A phenylalanine sits on a helix of the flagellar protein FlaF, amid a stretch of leucines, isoleucines and asparagines. That surface is the target of a 65-residue minibinder with two helices. Every structure and outcome below is computed from a model of the interface, not measured.

Target sequence: MQQQAALAYQQTAKKTASPRELEASLLSKSAAQLQRIRDDWDNKKPELDGALTYNRKLWTVFMTSVTSDENPLPTLIKQNVANLGIFVMNHTISTLANPEARRLDVLININKELAAGLRTQQNQDEEAPKGAHPAL

Starting binder: MNLKGLSKEELERMMERFQKEFEERFEELEKEVEENGGDEEAERELEEFVESYVRKFAAFIRLLS

Computed backbone of the complex, before any changes:
Amino acid sequence: MQQQAALAYQQTAKKTASPRELEASLLSKSAAQLQRIRDDWDNKKPELDGALTYNRKLWTVFMTSVTSDENPLPTLIKQNVANLGIFVMNHTISTLANPEARRLDVLININKELAAGLRTQQNQDEEAPKGAHPAL
Amino acid sequence: MNLKGLSKEELERMMERFQKEFEERFEELEKEVEENGGDEEAERELEEFVESYVRKFAAFIRLLS
């Protein structure tokens, strides 16, 4: 599971100037997995450890990539991601120690909000003025 | 475009201020959760603070991309 997230992340970084779409997709998938457990807690609680571990590993890869010296993002952005990651790690430990469905809400919301922030693409005045150049 | 007209430098100063506020308040809230033995109200306050912070951070990321 950790290897799948790392591989997908690396492929996006190699192929596009905007790896943010893949990061957003992975964050959204993890949020959906956690949401399904939250919504059906009595039946899906046994899946909790795996889902939390997947989210933690995704955040580990995300934080490692963002804080790398080779990542061109501003230092301030890198610090903010690290701060959020610390919360995610601590909250995951707390939830594993004392499982409650409501504790998933903050993780779901963090992932959703970040995914939305990373997705800047659907800017919709796409009625291009017929330029031969498709993109900027 | 609530933030149109702001330079990149102005956006960075705003985010730097938010990040400092986060670090200081986050430590205070974590201590409250530890000292109150898992008090549900303290935990919710920390969670709501982090959610508010991530919304601001996500908006900042969107403006930079």
């Amino acid at each position: 599971m950790q290897q799948q997230a790392a591989l997908a992340y690396q492929q996006t970084a190699k192929k596009t100037a905007s790896p943010r779409e893949l990061e957003a997709s992975l964050l959204s998938k993890s949020a959906a997995q956690l949401q399904r457990i939250r919504d059906d807690w009595d039946n899906k609680k046994p899946e909790l450890d795996g889902a939390l571990t997947y989210n933690r590993k995704l955040w580990t890869v995300f934080m490692t990539s963002v804080t790398s010296d080779e990542n061109p993002l501003p230092t301030l952005i890198k610090q903010n991601v690290a701060n959020l990651g610390i919360f995610v790690m601590n909250h995951t430990i707390s939830t594993l120690a004392n499982p409650e469905a409501r504790r998933l809400d903050v993780l779901i919301n963090i992932n959703k909000e970040l995914a939305a922030g990373l997705r800047t693409q659907q800017n919709q005045d796409e009625e291009a003025p017929k330029g031969a150049h498709p993109a900027l | 475009m609530n933030l149109k007209g702001l330079s990149k430098e102005e956006l960075e100063r705003m985010m730097e201020r938010f990040q400092k506020e986060f670090e200081e308040r986050f430590e205070e809230l974590e201590k409250e959760v530890e000292e109150n033995g898992g008090d549900e109200e303290a935990e919710r306050e920390l969670e709501e603070f982090v959610e508010s912070y991530v919304r601001k951070f996500a908006a900042f990321i969107r403006l930079l991309s």

Each trial applies its swaps to the parent, meaning the best binder so far.

## Trial 1

Could you tell me whether Q19Y+E43D+F57Y improves affinity for the target?

Prediction: No, affinity drops sharply, and the parent stays. Binder Phe57 normally nestles among target Ile77, Asn80, Val81, Leu84 and Leu114, a largely oily pocket that may resist tyrosine's hydroxyl. Shortening binder Glu43 could also strain its salt bridges to target Arg102 and Arg103. The variant cannot be placed reliably, so these are guesses, and Q19Y may contribute too.

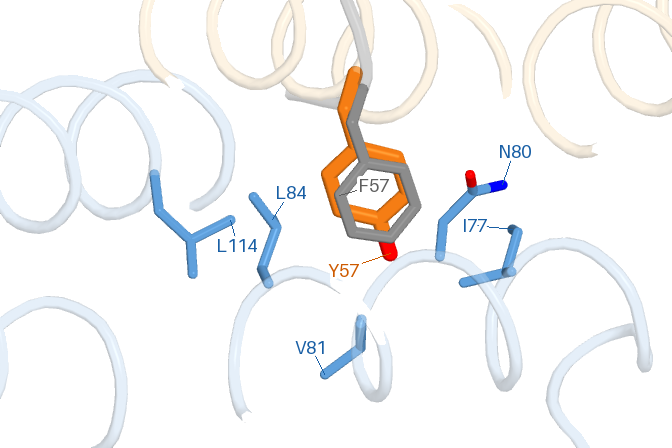
F57Y beside target Ile77, Val81, Leu84 and Leu114, with the old side chain gray, the new one orange and the target's residues blue. These views use one predicted model apiece and draw its polar contacts as dashes; the text follows the consensus of the predictions, so the two can differ.

## Trial 2

Does E40N+Y53L lose or gain affinity relative to the parent?

Prediction: It loses affinity and is set aside. Binder Glu40 and Glu43 both lose their salt bridges to target Arg102. Binder Tyr53 lies against target Asn80 and Leu84 and hydrogen-bonds to the former, whereas leucine finds no lasting contact. The missing charge, the missing ring or both could be responsible.

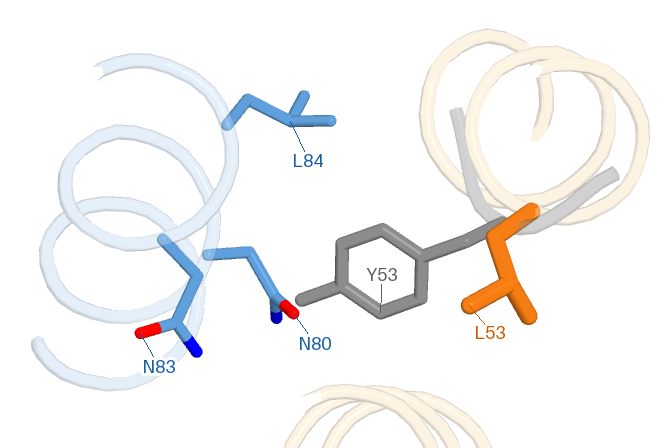
Y53L with target Asn80, Asn83 and Leu84.

## Trial 3

What would you expect if M15I+V54S were applied to the binder?

Prediction: Expect weaker binding, so the parent stays. Binder Ile15 adds a contact with target Ile77, but Ser54 reaches only target Leu84 and Ile110, where valine also meets Glu113 and Leu114. A polar hydroxyl probably suits this greasy patch poorly. Elsewhere, a hydrogen bond to target Asn83 and a salt bridge to Arg102 disappear.

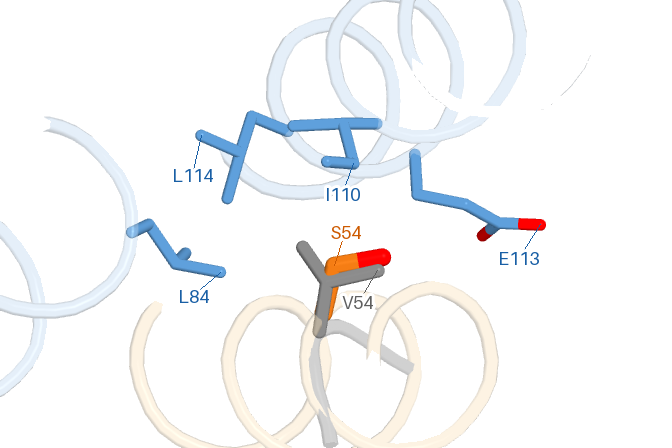
V54S among target Leu84, Ile110, Glu113 and Leu114.

## Trial 4

Will the target be bound less tightly after E40D+A58L?

Prediction: Yes, far less tightly, and both swaps are dropped. No dependable arrangement of the complex emerges to explain why. Binder Ala58 just grazes target Glu113 and Gly117, so leucine may be too bulky that close to the target helix. Aspartate at binder position 40 might also fall short of target Arg102.

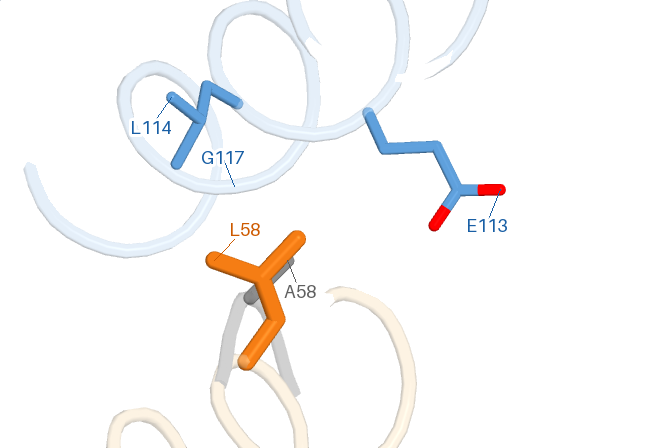
A58L near target Glu113, Leu114 and Gly117.

## Trial 5

Could you say whether E12F+E16R+S65T improves affinity?

Prediction: Yes, affinity improves greatly, and this becomes the parent. Binder Glu12 hardly reaches target Leu76, but phenylalanine rests on both Pro74 and Leu76, plausibly covering more nonpolar surface. Binder Arg16 keeps its position's contact with Leu76, and Thr65 hydrogen-bonds to target Arg20 where serine has no stable partner. Binder Ala58 and Ile61 also settle onto target Glu113 and Leu118 respectively, while binder Leu64 leaves target Ile77. No single swap can take the credit.

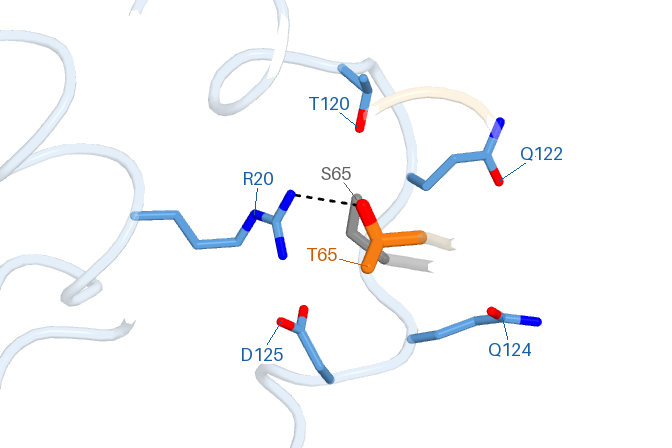
S65T with target Arg20, Thr120, Gln122, Gln124 and Asp125.

## Trial 6

Does the E23L+F26H variant gain affinity or lose it?

Prediction: Neither to any clear degree, and the parent stays. Binder Leu23 cannot keep glutamate's hydrogen bond to target Asn83, and His26 only brushes target Phe87, on which the original ring rests. Binder Glu30 also loses its hydrogen bond to target Asn90. These polar links from the first helix seem to add little.

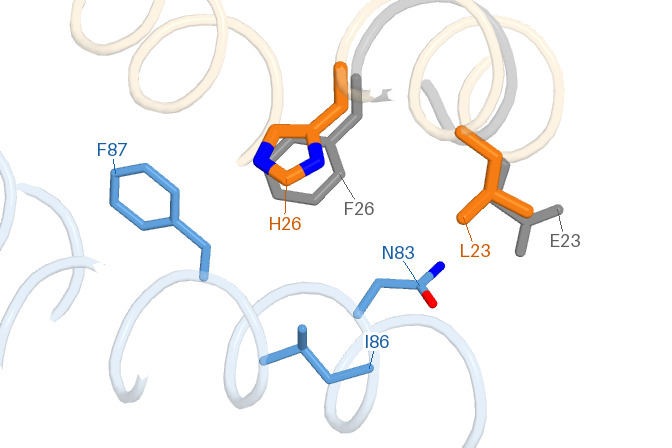
E23L+F26H beside target Asn83, Ile86 and Phe87.

## Trial 7

What should we expect from F26L+V50F?

Prediction: Expect much weaker binding, so neither swap is kept. Binder Val50 fits against target Phe87 and Ile110, while the larger phenylalanine retains only Phe87. Binder Leu26 has no consistent contact, and the first helix rearranges its hydrogen bonds, with Gln19 switching from target Gln79 to Asn80. Since position 26 accepts histidine, crowding at position 50 is the likelier cause, though it is not tested alone.

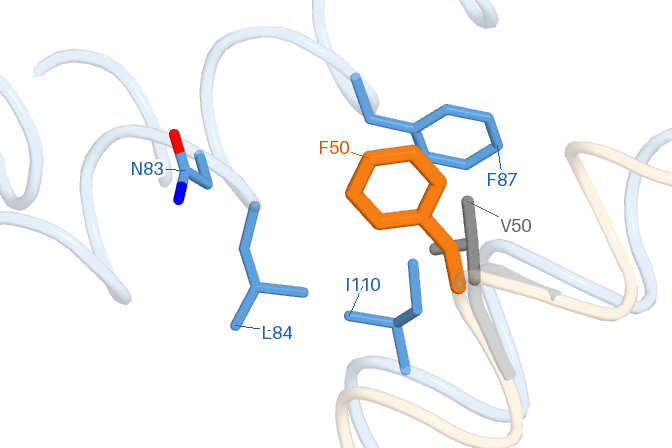
V50F among target Asn83, Leu84, Phe87 and Ile110.

## Trial 8

Will the binder hold the target less tightly after F26H+R44I?

Prediction: No, about equally tightly, and the parent is retained. This time binder His26 lies against target Phe87 as phenylalanine does. Replacing binder Arg44 removes a positive charge close to target Arg102, but also most of the contact there, so the effects may cancel. Binder Glu30 again lets go of target Asn90 without evident cost.

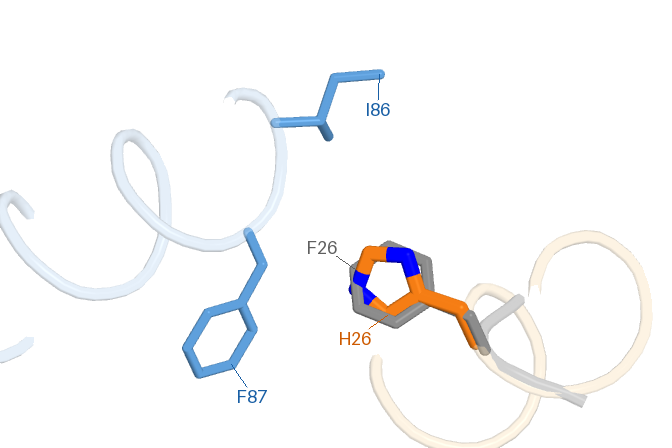
F26H next to target Ile86 and Phe87.

## Trial 9

Could you tell me whether K8R+Y53F raises affinity for the target?

Prediction: Yes, affinity improves, and both swaps enter the parent. Binder position 8 has no lasting contact either way, which points tentatively to position 53. There phenylalanine keeps tyrosine's contacts with target Asn80 and Leu84 while giving up the hydrogen bond to Asn80. Alongside the leucine of trial 2, this suggests that the ring is what counts, and that the hydroxyl may not repay the cost of leaving water.

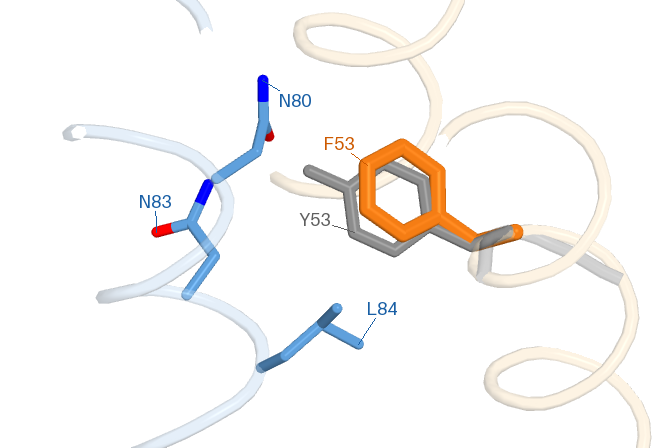
Y53F with target Asn80, Asn83 and Leu84.

## Trial 10

Relative to this parent, does E23L+R44I lose or gain affinity?

Prediction: There is little gain or loss, and the swaps are not adopted. Binder Leu23 again forfeits the hydrogen bond to target Asn83, while binder Ile44 leans on target Arg102, which arginine only skims in this parent. Both positions look tolerant.

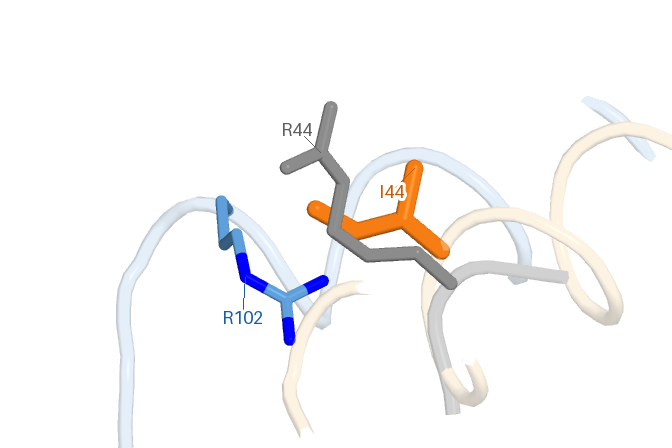
R44I beside target Arg102.

## Trial 11

What would you expect if the parent received E43I+R44I+E51S?

Prediction: Expect weaker binding, leaving the parent in place. Binder Ile43 touches target Arg103 but cannot replace glutamate's salt bridges to Arg102 and Arg103, and binder Glu40 loses its bridge as well. Binder Ser51 scarcely reaches target Val106 and Asn109, dropping the hydrogen bond to the latter. With R44I apparently harmless in earlier trials, lost charge pairing is a plausible cause, though E51S is not excluded.

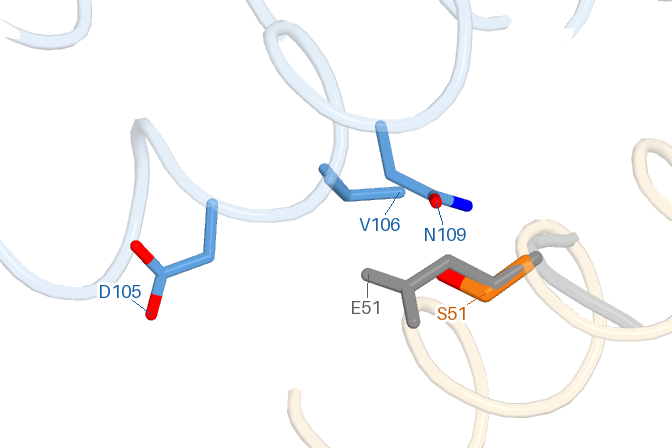
E51S near target Asp105, Val106 and Asn109.

## Trial 12

Will the target be held less tightly after E51S+I61V?

Prediction: Yes, less tightly, and the variant is discarded. Binder Ser51 keeps a hydrogen bond to target Asn109 but lacks glutamate's packing against Val106 and Asn109. Binder Val61 still meets target Leu118 and adds Ile77, while binder Val54 slips off target Leu114. Shortening both side chains may loosen the second helix's fit, but the contacts give no clear explanation.

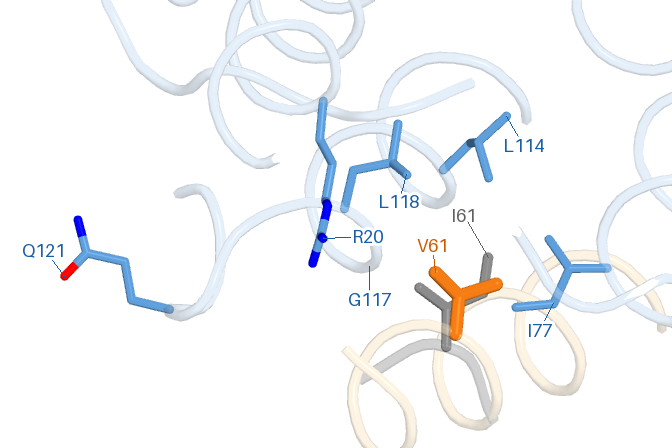
I61V among target Ile77, Leu114, Gly117 and Leu118.

## Trial 13

Can you say whether R44I+R55K+A58G improves affinity?

Prediction: No, affinity drops, and the parent stands. Binder Arg55 and Ala58 both press on target Glu113, whereas lysine and glycine here make only glancing contact. Glycine also lacks alanine's methyl group and tends to destabilize helices. New contacts, including binder Ile44 with target Arg102 and binder Val50 with target Val106, apparently do not compensate.

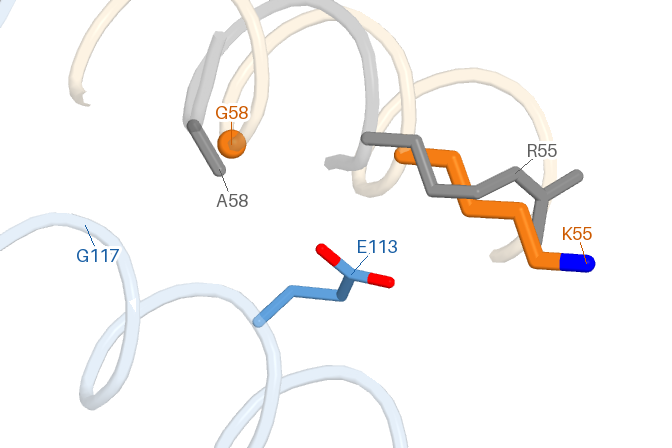
R55K+A58G beside target Glu113 and Gly117.

## Trial 14

Does R44I+R55K gain or lose affinity against the parent?

Prediction: Neither appreciably, so the parent stays. With binder Ala58 present, Lys55 rests on target Glu113 as arginine does, and binder Ile44 again meets target Arg102. This variant differs from the previous one only at position 58, which ties that loss to A58G, perhaps through poorer packing or a floppier helix.

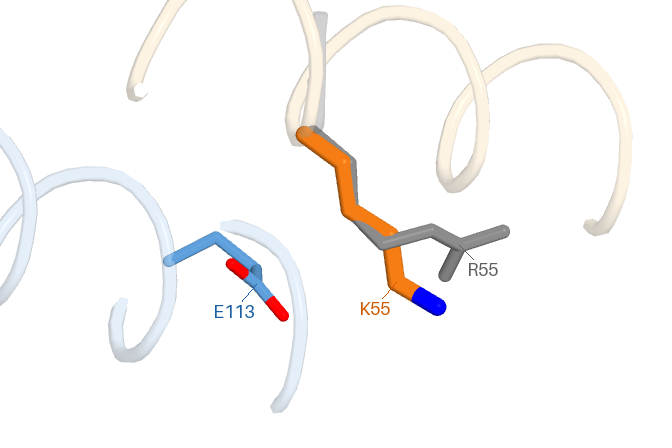
R55K next to target Glu113.

## Trial 15

What would you expect of E51S+V54A against the target?

Prediction: Expect roughly unchanged binding, and no new parent. Binder Ser51 largely withdraws from target Val106 and Asn109, so that contact seems dispensable here. Binder Ala54 keeps only target Leu84 and Ile110, while binder Ala58 picks up target Leu114. Serine at position 54 has the same partners in trial 3, hinting that polarity matters more than size, although the accompanying swaps and parents differ.

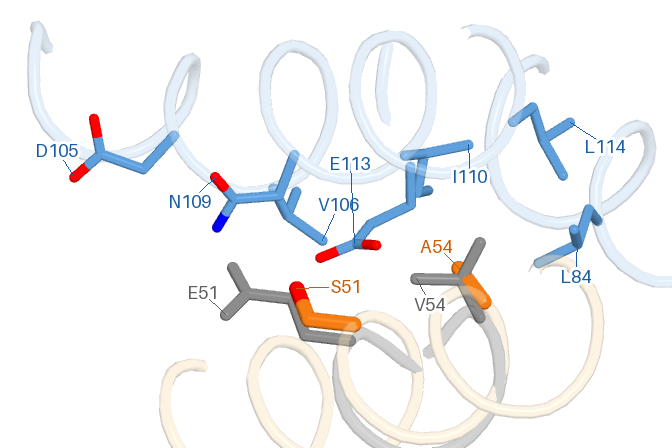
E51S+V54A with target Leu84, Val106, Asn109, Ile110, Glu113 and Leu114.

## Trial 16

Will the target be bound less tightly after L46P+E51Y+F60H?

Prediction: Yes, far less tightly, and the parent is kept. The variant has no trustworthy placement, so any reason is conjecture. Binder Leu46 lies against target Phe87, and proline there would probably disrupt the second helix. Histidine makes binder position 60 more polar beside target Leu76 and Ile77, and binder Tyr51 adds bulk near target Asn109.

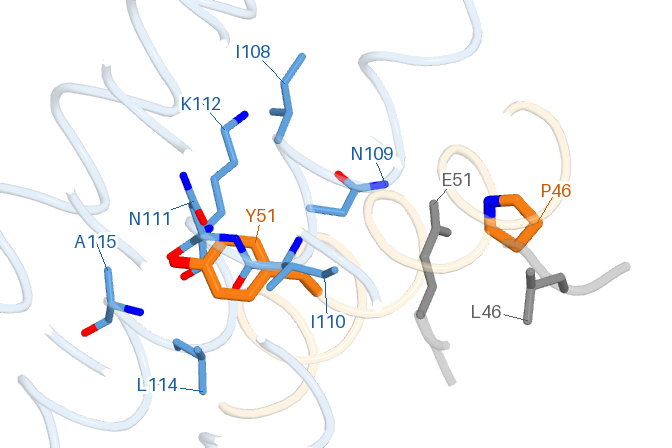
L46P+E51Y laid onto the parent's pose, near target Ile108, Asn109, Ile110 and Lys112.

## The resulting design

The best design is that of trial 9, which carries K8R+E12F+E16R+Y53F+S65T and is predicted to bind far better than the start, with a confidently modelled interface.

Final binder: MNLKGLSREELFRMMRRFQKEFEERFEELEKEVEENGGDEEAERELEEFVESFVRKFAAFIRLLT

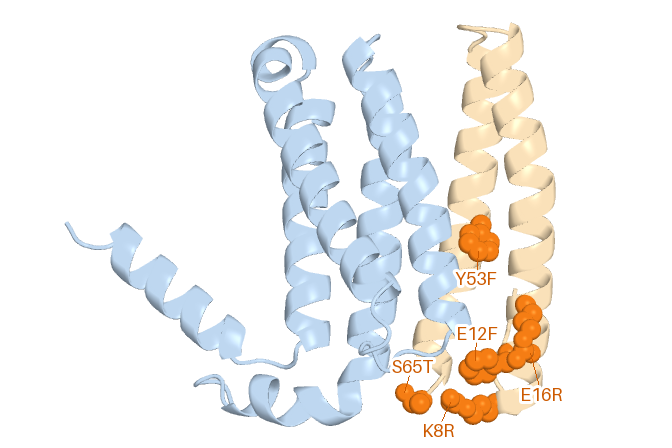
The whole final complex, with the target pale blue, the binder pale orange and the side chains that differ from the start as orange spheres.

## What does FlaF want from a binder?

The predictions favor a nonpolar face along the binder's second helix. Binder Leu46 and Val50 meet target Phe87, a phenylalanine at 53 covers target Asn80 and Leu84, and valine or alanine at 54 sits on target Leu84 and Ile110. Binder Phe57 fills the pocket around target Val81, with Phe60 and Ile61 extending the face and alanine preferred at 58.

At the edges, they favor binder Glu40 and Glu43 opposite target Arg102 and Arg103. They also favor binder Phe12, Arg16 and Thr65 as a group, with Phe12 over target Pro74 and Leu76, although Thr65's hydrogen bond does not persist in the final model. Binder positions 23, 44 and 55 tolerate the swaps tried, and 26 accepts histidine.

The clearest predicted liability is glycine at 58. Combined swaps also argue against extra bulk at 50 or 58, hydroxyls at 54 or 57, leucine at 53, removing the charges at 40 and 43, and proline within the second helix.